Q: The target is a bacterial peptidase A2 domain-containing protein: MKKMKFDYIKIGPHKRPIIPVRLSYKNSAVNVPALIDSGADFNVFHLSIAKDLGLSLNMDKPIIFGGVGEKSQKLTGFLAVLDLMIYNRGESVSFSTPIVFTNDIPSNGFSLLGEIGFFDHLGQISFFYKRGKINLEV

The starting minibinder is: MKYRELRMSRRKARQLFERVRENPDVAPGVLSPTEIRLTDDGDVVLTFDEDDPEFPVMRRILRSLR

Modelled complex:
Amino acid sequence: MKKMKFDYIKIGPHKRPIIPVRLSYKNSAVNVPALIDSGADFNVFHLSIAKDLGLSLNMDKPIIFGGVGEKSQKLTGFLAVLDLMIYNRGESVSFSTPIVFTNDIPSNGFSLLGEIGFFDHLGQISFFYKRGKINLEV
Amino acid sequence: MKYRELRMSRRKARQLFERVRENPDVAPGVLSPTEIRLTDDGDVVLTFDEDDPEFPVMRRILRSLR
Repeated sequence: MKKMKFDYIKIGPHKRPIIPVRLSYKNSAVNVPALIDSGADFNVFHLSIAKDLGLSLNMDKPIIFGGVGEKSQKLTGFLAVLDLMIYNRGESVSFSTPIVFTNDIPSNGFSLLGEIGFFDHLGQISFFYKRGKINLEV
Repeated sequence: MKYRELRMSRRKARQLFERVRENPDVAPGVLSPTEIRLTDDGDVVLTFDEDDPEFPVMRRILRSLR
């Protein structure tokens, strides 16, 4: 069990529970700020990140997924299983997890950490909004 | 057009995804079902076109998980 602490990040007038994660594929890795979102069914990342990682996606065969916003809302993307690392101040934990890469999230929106493949690896998460802190137990 | 589904608990889905990551016969962790969804009961469902060659591969992996 590892315990990790993060700060909320100020985005304009908002504070958001955005944490740094690292996606890895073969010899490539990309550091991504990602929003902790218990309302998302899956991890949903910008498609540009898959390109940066050098993934060979089947661009002729997009997949349908949902669970971002309205439950009946269907989006399209590409599914891959990658290593995801959560890290802060010399502590880290990694696991293989499904990621949906998509252009259907706004370019100014954040990649999302969802129920399948992020929350289901946690023992506990605590949000301290007034203190601006997030504690993870993995 | 007919579809085929693989329905599994989230625990089995985690095992399936780990196995897919490790499987040398699947293009490097990439999956192309027609749809992936999480049901109200907490199950993960992969939907495939009837003749999708990935379906029997994924079904074999799922059955091997116990």

Where do they meet?

A: The binder's first helix lies against target Val81, Pro98 and Ile116. A loop follows the backbone of target Leu79 and Val81, and the next strand pairs with target Ile64. These structures and every outcome are computed, with nothing measured.

Q: Taking mutated residues as the binder's and their partners as the target's, what does Arg10Lys + Ala27Asp + Ile36Leu do?

A: Helix residue Arg10 pairs with Glu115, loop residue Ala27 has no steady partner, and strand residue Ile36 touches Phe42. The mutant is predicted to stabilize the complex and becomes the parent sequence. Lys10 keeps the salt bridge, Asp27 grazes Tyr25, and Leu36 also reaches Ile63 and Leu79. Fuller packing may help, though no mutation is isolated.

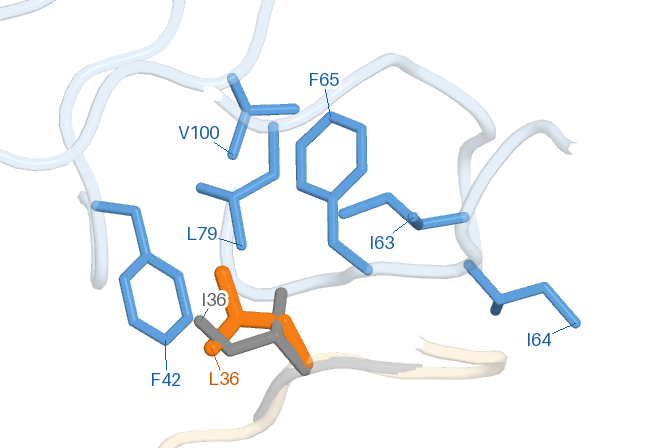
Ile36Leu beside target Phe42, Ile63 and Leu79, with the old side chain gray, the new orange and target residues blue. Each close-up shows one of several predicted models, with close polar atoms joined by dashes; the description keeps to bonds found in a majority of the models.

Q: And Lys10Leu + Asp27Glu + Leu38Met?

A: Lys10 pairs with Glu115, Asp27 skims Tyr25, and strand residue Leu38 meets Asp41, Phe42 and Ile116. This is computed to be unfavorable. Glu27 hydrogen-bonds to Tyr25 and Met38 adds Glu115, but losing the salt bridge and both loop backbone bonds probably outweighs that.

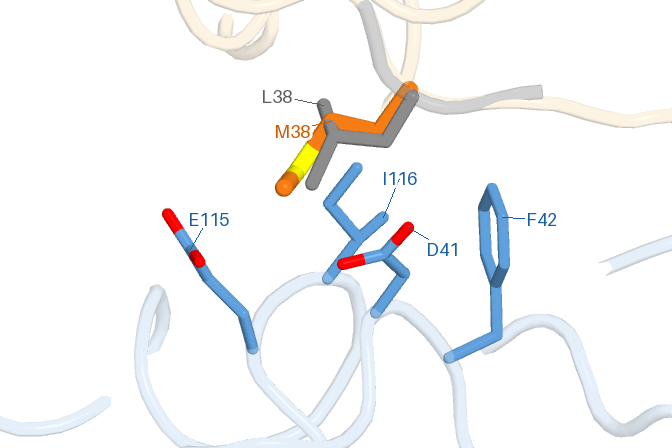
Leu38Met among target Asp41, Phe42, Glu115 and Ile116.

Q: What about Val30Ile + Leu31Arg, in the loop?

A: Val30 touches Leu57, while Leu31 rests on Leu79 and bonds to its backbone. The pair is predicted to be harmful. Ile30 shifts to Leu79 and Arg31 finds no steady partner, suggesting that a charge suits this nonpolar patch poorly.

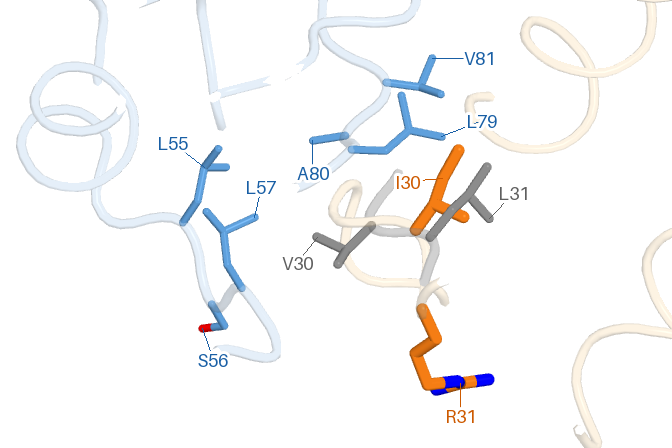
Val30Ile + Leu31Arg near target Leu57 and Leu79.

Q: How does Asp27Glu + Leu31Val fare?

A: Asp27 brushes Tyr25 and Ser56, and Leu31 holds Leu79. The change is predicted to be harmless, and the parent sequence stays. Val31 preserves the Leu79 contacts, so a smaller aliphatic group seems adequate. Glu27 bonds to Tyr25 and Lys26 without a net gain.

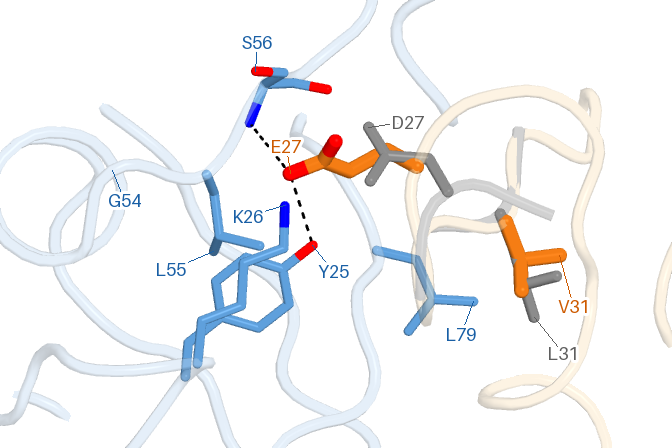
Asp27Glu + Leu31Val near target Tyr25, Lys26 and Leu79.

Q: And Phe17Asn + Leu36Lys?

A: Phe17, in the helix, covers Val81 and Pro98, and Leu36 contacts Phe42, Ile63 and Leu79. This mutant is predicted to destabilize the complex severely. No reliable bound arrangement emerges, plausibly because two hydrophobic anchors turn polar at once.

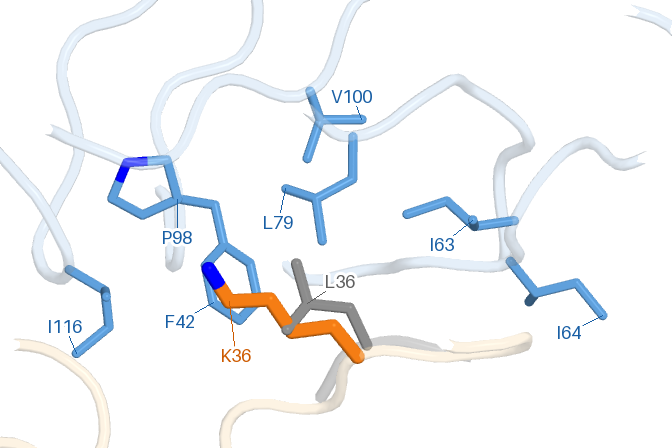
Leu36Lys overlaid on the parent's pose, near target Phe42, Ile63 and Leu79.

Q: What happens with Arg14Val + Glu35Val + Leu36Ile?

A: Helix residue Arg14 hydrogen-bonds to Asp120 and His121, strand residue Glu35 pairs with Lys74, and Leu36 sits against Phe42, Ile63 and Leu79. The result is computed to be strongly unfavorable. The valines lose those polar links, and Ile36 lets go of Ile63 and Leu79. Any of these losses could contribute.

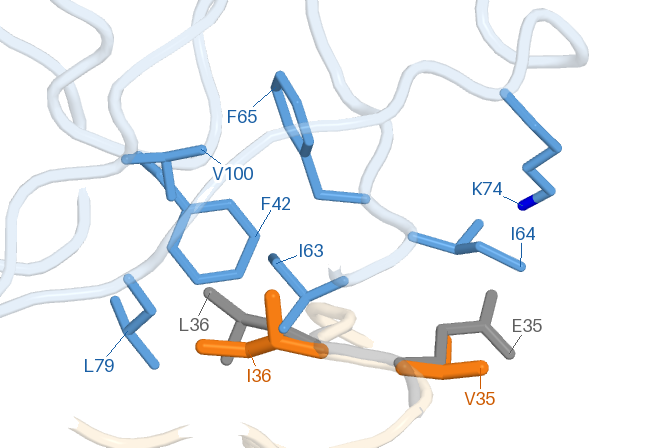
Glu35Val + Leu36Ile near target Phe42, Ile64 and Lys74.

Q: And Glu35Pro + Leu36Met?

A: Glu35 touches Ile64 and Lys74, and Leu36 bonds to the Ile64 backbone. This is predicted to be very harmful. Pro35 meets Ile63 and Met36 reaches Pro98, but the salt bridge and that backbone bond vanish, and the loop's contacts shift. Proline may distort the strand.

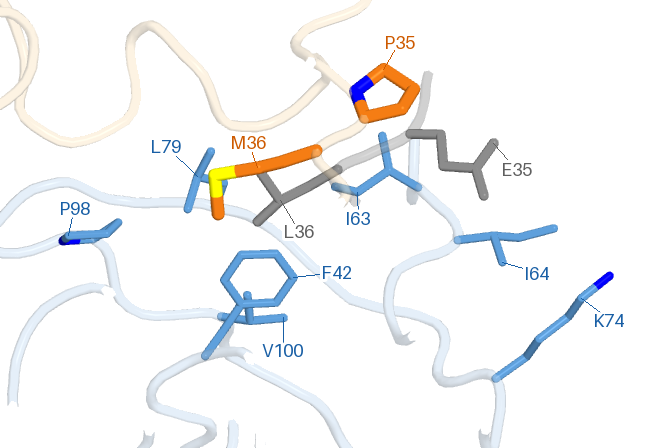
Glu35Pro + Leu36Met near target Ile63, Ile64, Lys74 and Pro98.

Q: What about Leu16Phe + Val30Asn?

A: Helix residue Leu16 has no lasting target contact, and Val30 touches Leu57. The pair is predicted to be helpful and becomes the parent sequence. Asn30 keeps Leu57 and hydrogen-bonds to the Ser56 backbone, while binder Pro28 takes over Gly29's bond to target Val81. A better seated loop is plausible, though Phe16, still off the interface, could act indirectly.

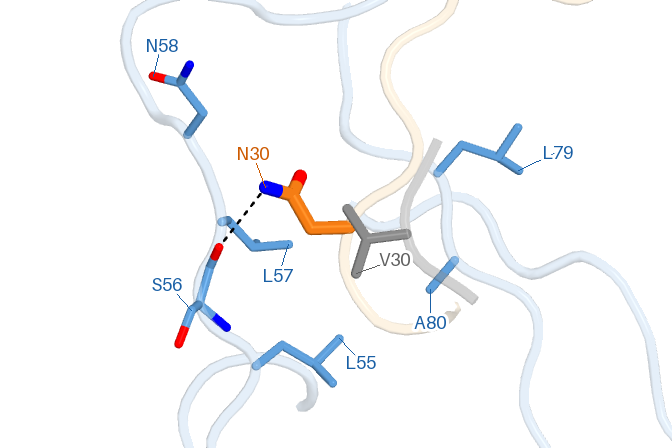
Val30Asn beside target Ser56 and Leu57.

Q: How does Pro33Gln + Glu35Lys do?

A: Loop residue Pro33 leans on Leu79, and Glu35 pairs with Lys74. The mutant is predicted to destabilize the complex greatly. Gln33 moves to Lys61, Lys35 turns toward Ile63 and Phe65, and binder Thr34 loses its backbone bond to Ile64. Charge reversal and a looser loop may both disturb the strand.

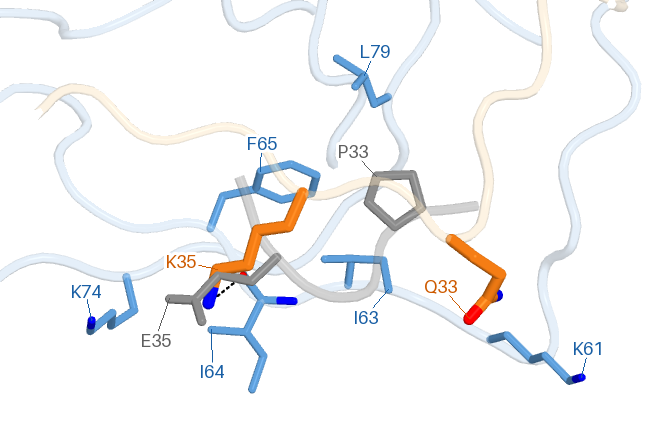
Pro33Gln + Glu35Lys near target Lys61, Ile64 and Lys74.

Q: And Arg14Leu + Pro28Leu?

A: Arg14 bonds to the Asp120 backbone, and Pro28 to that of Val81. This is computed to be neutral and is not kept. Leu14 lies against Asp120 and His121, perhaps trading a hydrogen bond for packing, and Leu28 retains the backbone link.

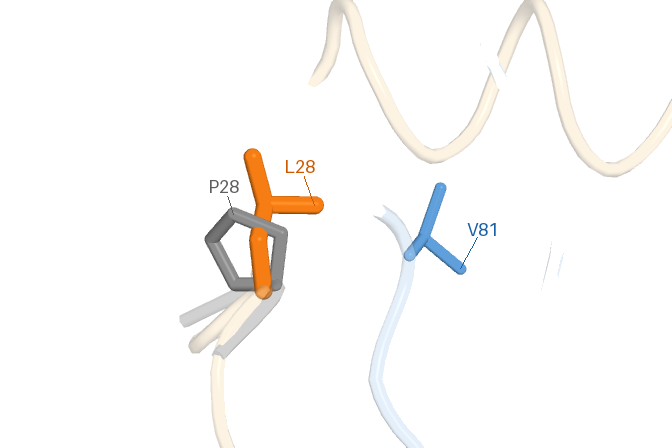
Pro28Leu beside target Val81.

Q: What does Arg21Leu + Gly29Tyr do?

A: Helix residue Arg21 touches Val81 and Ser96 and pairs with Asp83, while Gly29 only skims Tyr25 and its surroundings. The change is computed to be unfavorable. Tyr29 contacts Tyr25, Leu55 and Leu82, but Leu21 keeps only Val81. Added bulk apparently cannot repay the lost salt bridge, or is itself costly.

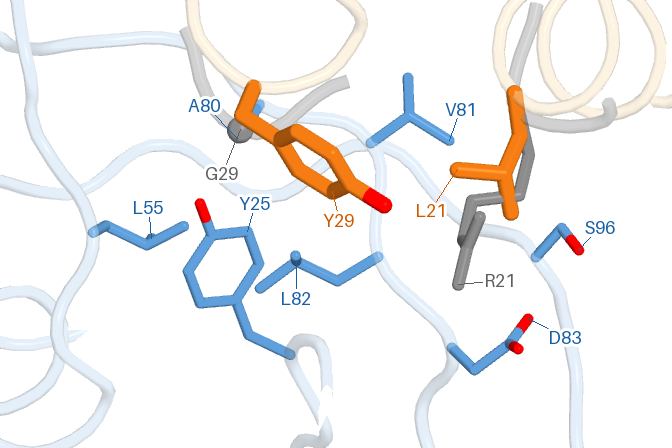
Arg21Leu + Gly29Tyr near target Tyr25, Val81 and Asp83.

Q: And Phe17Trp + Gly29Lys + Glu35Tyr?

A: Phe17 covers Val81 and Pro98, Gly29 grazes Tyr25, and Glu35 pairs with Lys74. Together the mutations are predicted to be harmful. Trp17 adds Ile116 and Lys29 meets Tyr25, Leu55 and Ser56. However, the salt bridge goes, as does a hydrogen bond from binder Asp27 to Tyr25, and these may matter more.

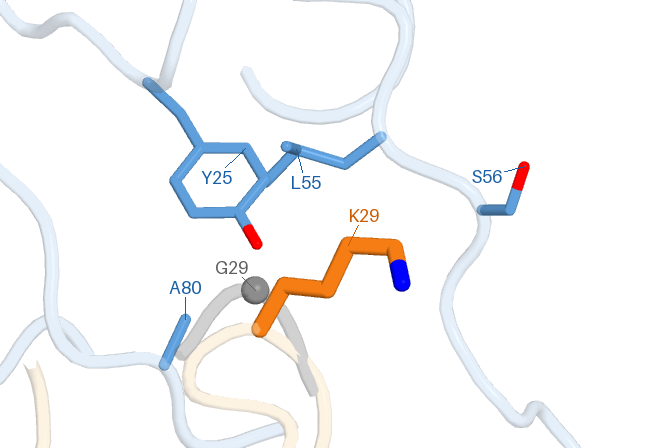
Gly29Lys beside target Tyr25, Leu55 and Ser56.

Q: What about Lys10Met + Arg37Lys + Leu38Lys?

A: Lys10 pairs with Glu115, Arg37 brushes Phe42, and Leu38 meets Asp41, Phe42 and Ile116. The mutant is predicted to be harmless, leaving the parent sequence in place. Lys37 still brushes Phe42, and Lys38 forms salt bridges with Asp41 and Glu115, possibly replacing the one Met10 cannot make.

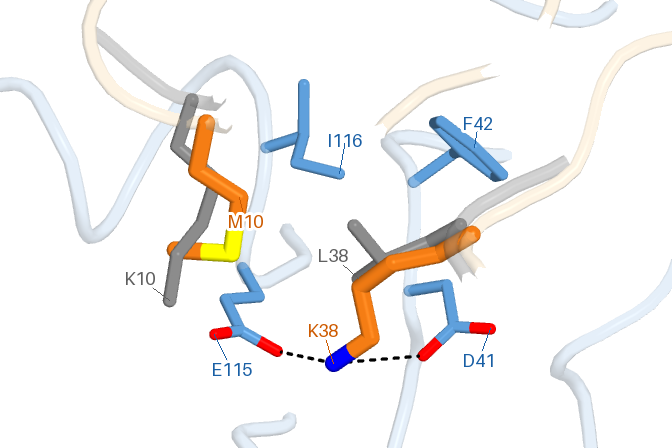
Lys10Met + Leu38Lys near target Asp41, Glu115 and Ile116.

Q: And Leu36Met + Val57Ile?

A: Leu36 touches Phe42 and bonds to Ile64, while Val57, in the second helix, has no steady partner. Predicted stability is about unchanged, so neither is adopted. Met36 keeps both contacts and adds Leu79. That tolerance points to proline as the likelier problem in Glu35Pro + Leu36Met.

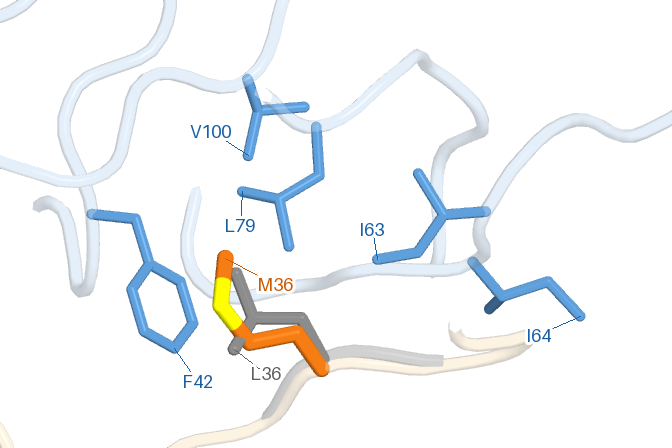
Leu36Met near target Phe42, Ile64 and Leu79.

Q: How does Pro28Phe + Leu31Ala fare?

A: Pro28 and Leu31 make backbone bonds to Val81 and Leu79. Replacing them is computed to be highly unfavorable. Phe28 touches both partners, but Ala31 disengages and both bonds disappear, suggesting that the loop is unseated.

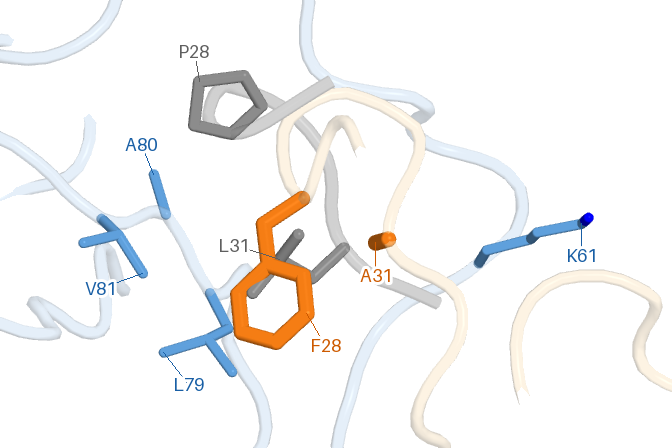
Pro28Phe + Leu31Ala near target Leu79 and Val81, with the old binder overlaid on the new pose.

Q: And Lys10Tyr + Leu31Tyr?

A: Lys10 pairs with Glu115, and Leu31 holds Leu79. This is predicted to destabilize the complex sharply. Tyr10 contacts Ile116 and Asp120, and Tyr31 contacts Leu79 and Val81. The rings seem poor compensation for the salt bridge and backbone bond that are lost.

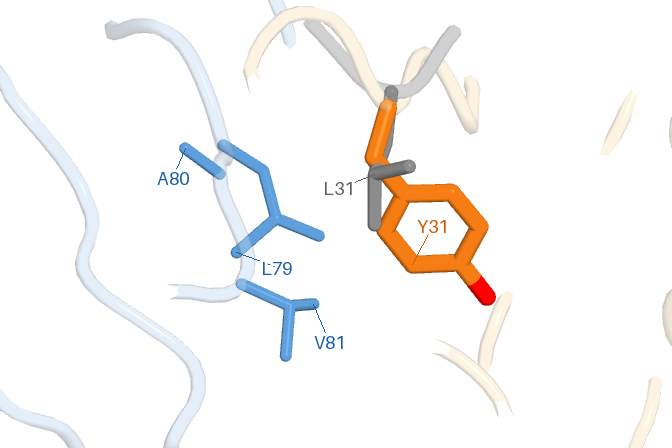
Leu31Tyr beside target Leu79, Ala80 and Val81.

Q: Which design comes out best overall?

A: The predictions favor Arg10Lys + Leu16Phe + Ala27Asp + Val30Asn + Ile36Leu: MKYRELRMSKRKARQFFERVRENPDVDPGNLSPTELRLTDDGDVVLTFDEDDPEFPVMRRILRSLR

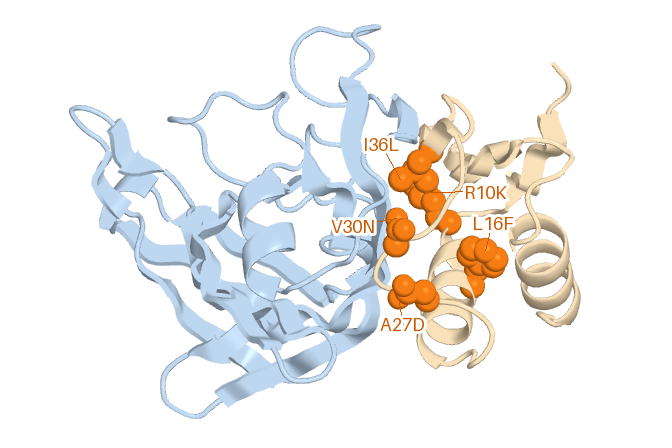
The final complex, with the target pale blue, the binder pale orange and side chains changed from the start as orange spheres.

Q: So what does this target want from a binder?

A: Every mutant combines changes, so preferences at single positions are inferred. The predictions favor backbone pairing with target Ile64, Leu79 and Val81, supported by hydrophobic binder residues: Phe17, leucine or valine at 31, and leucine or methionine at 36. They also favor Asn30 reaching the backbone of target Ser56.

Around that core, they favor complementary charges: binder Glu35 for target Lys74, Arg21 for Asp83, and a positive side chain at 10 or 38 for Glu115. They disfavor mutants with polar residues at 17 and 36, replacements for Glu35, bulk at 29, or arginine, alanine or tyrosine at 31. Extra side-chain packing seldom makes up for a lost backbone pairing or salt bridge in these models.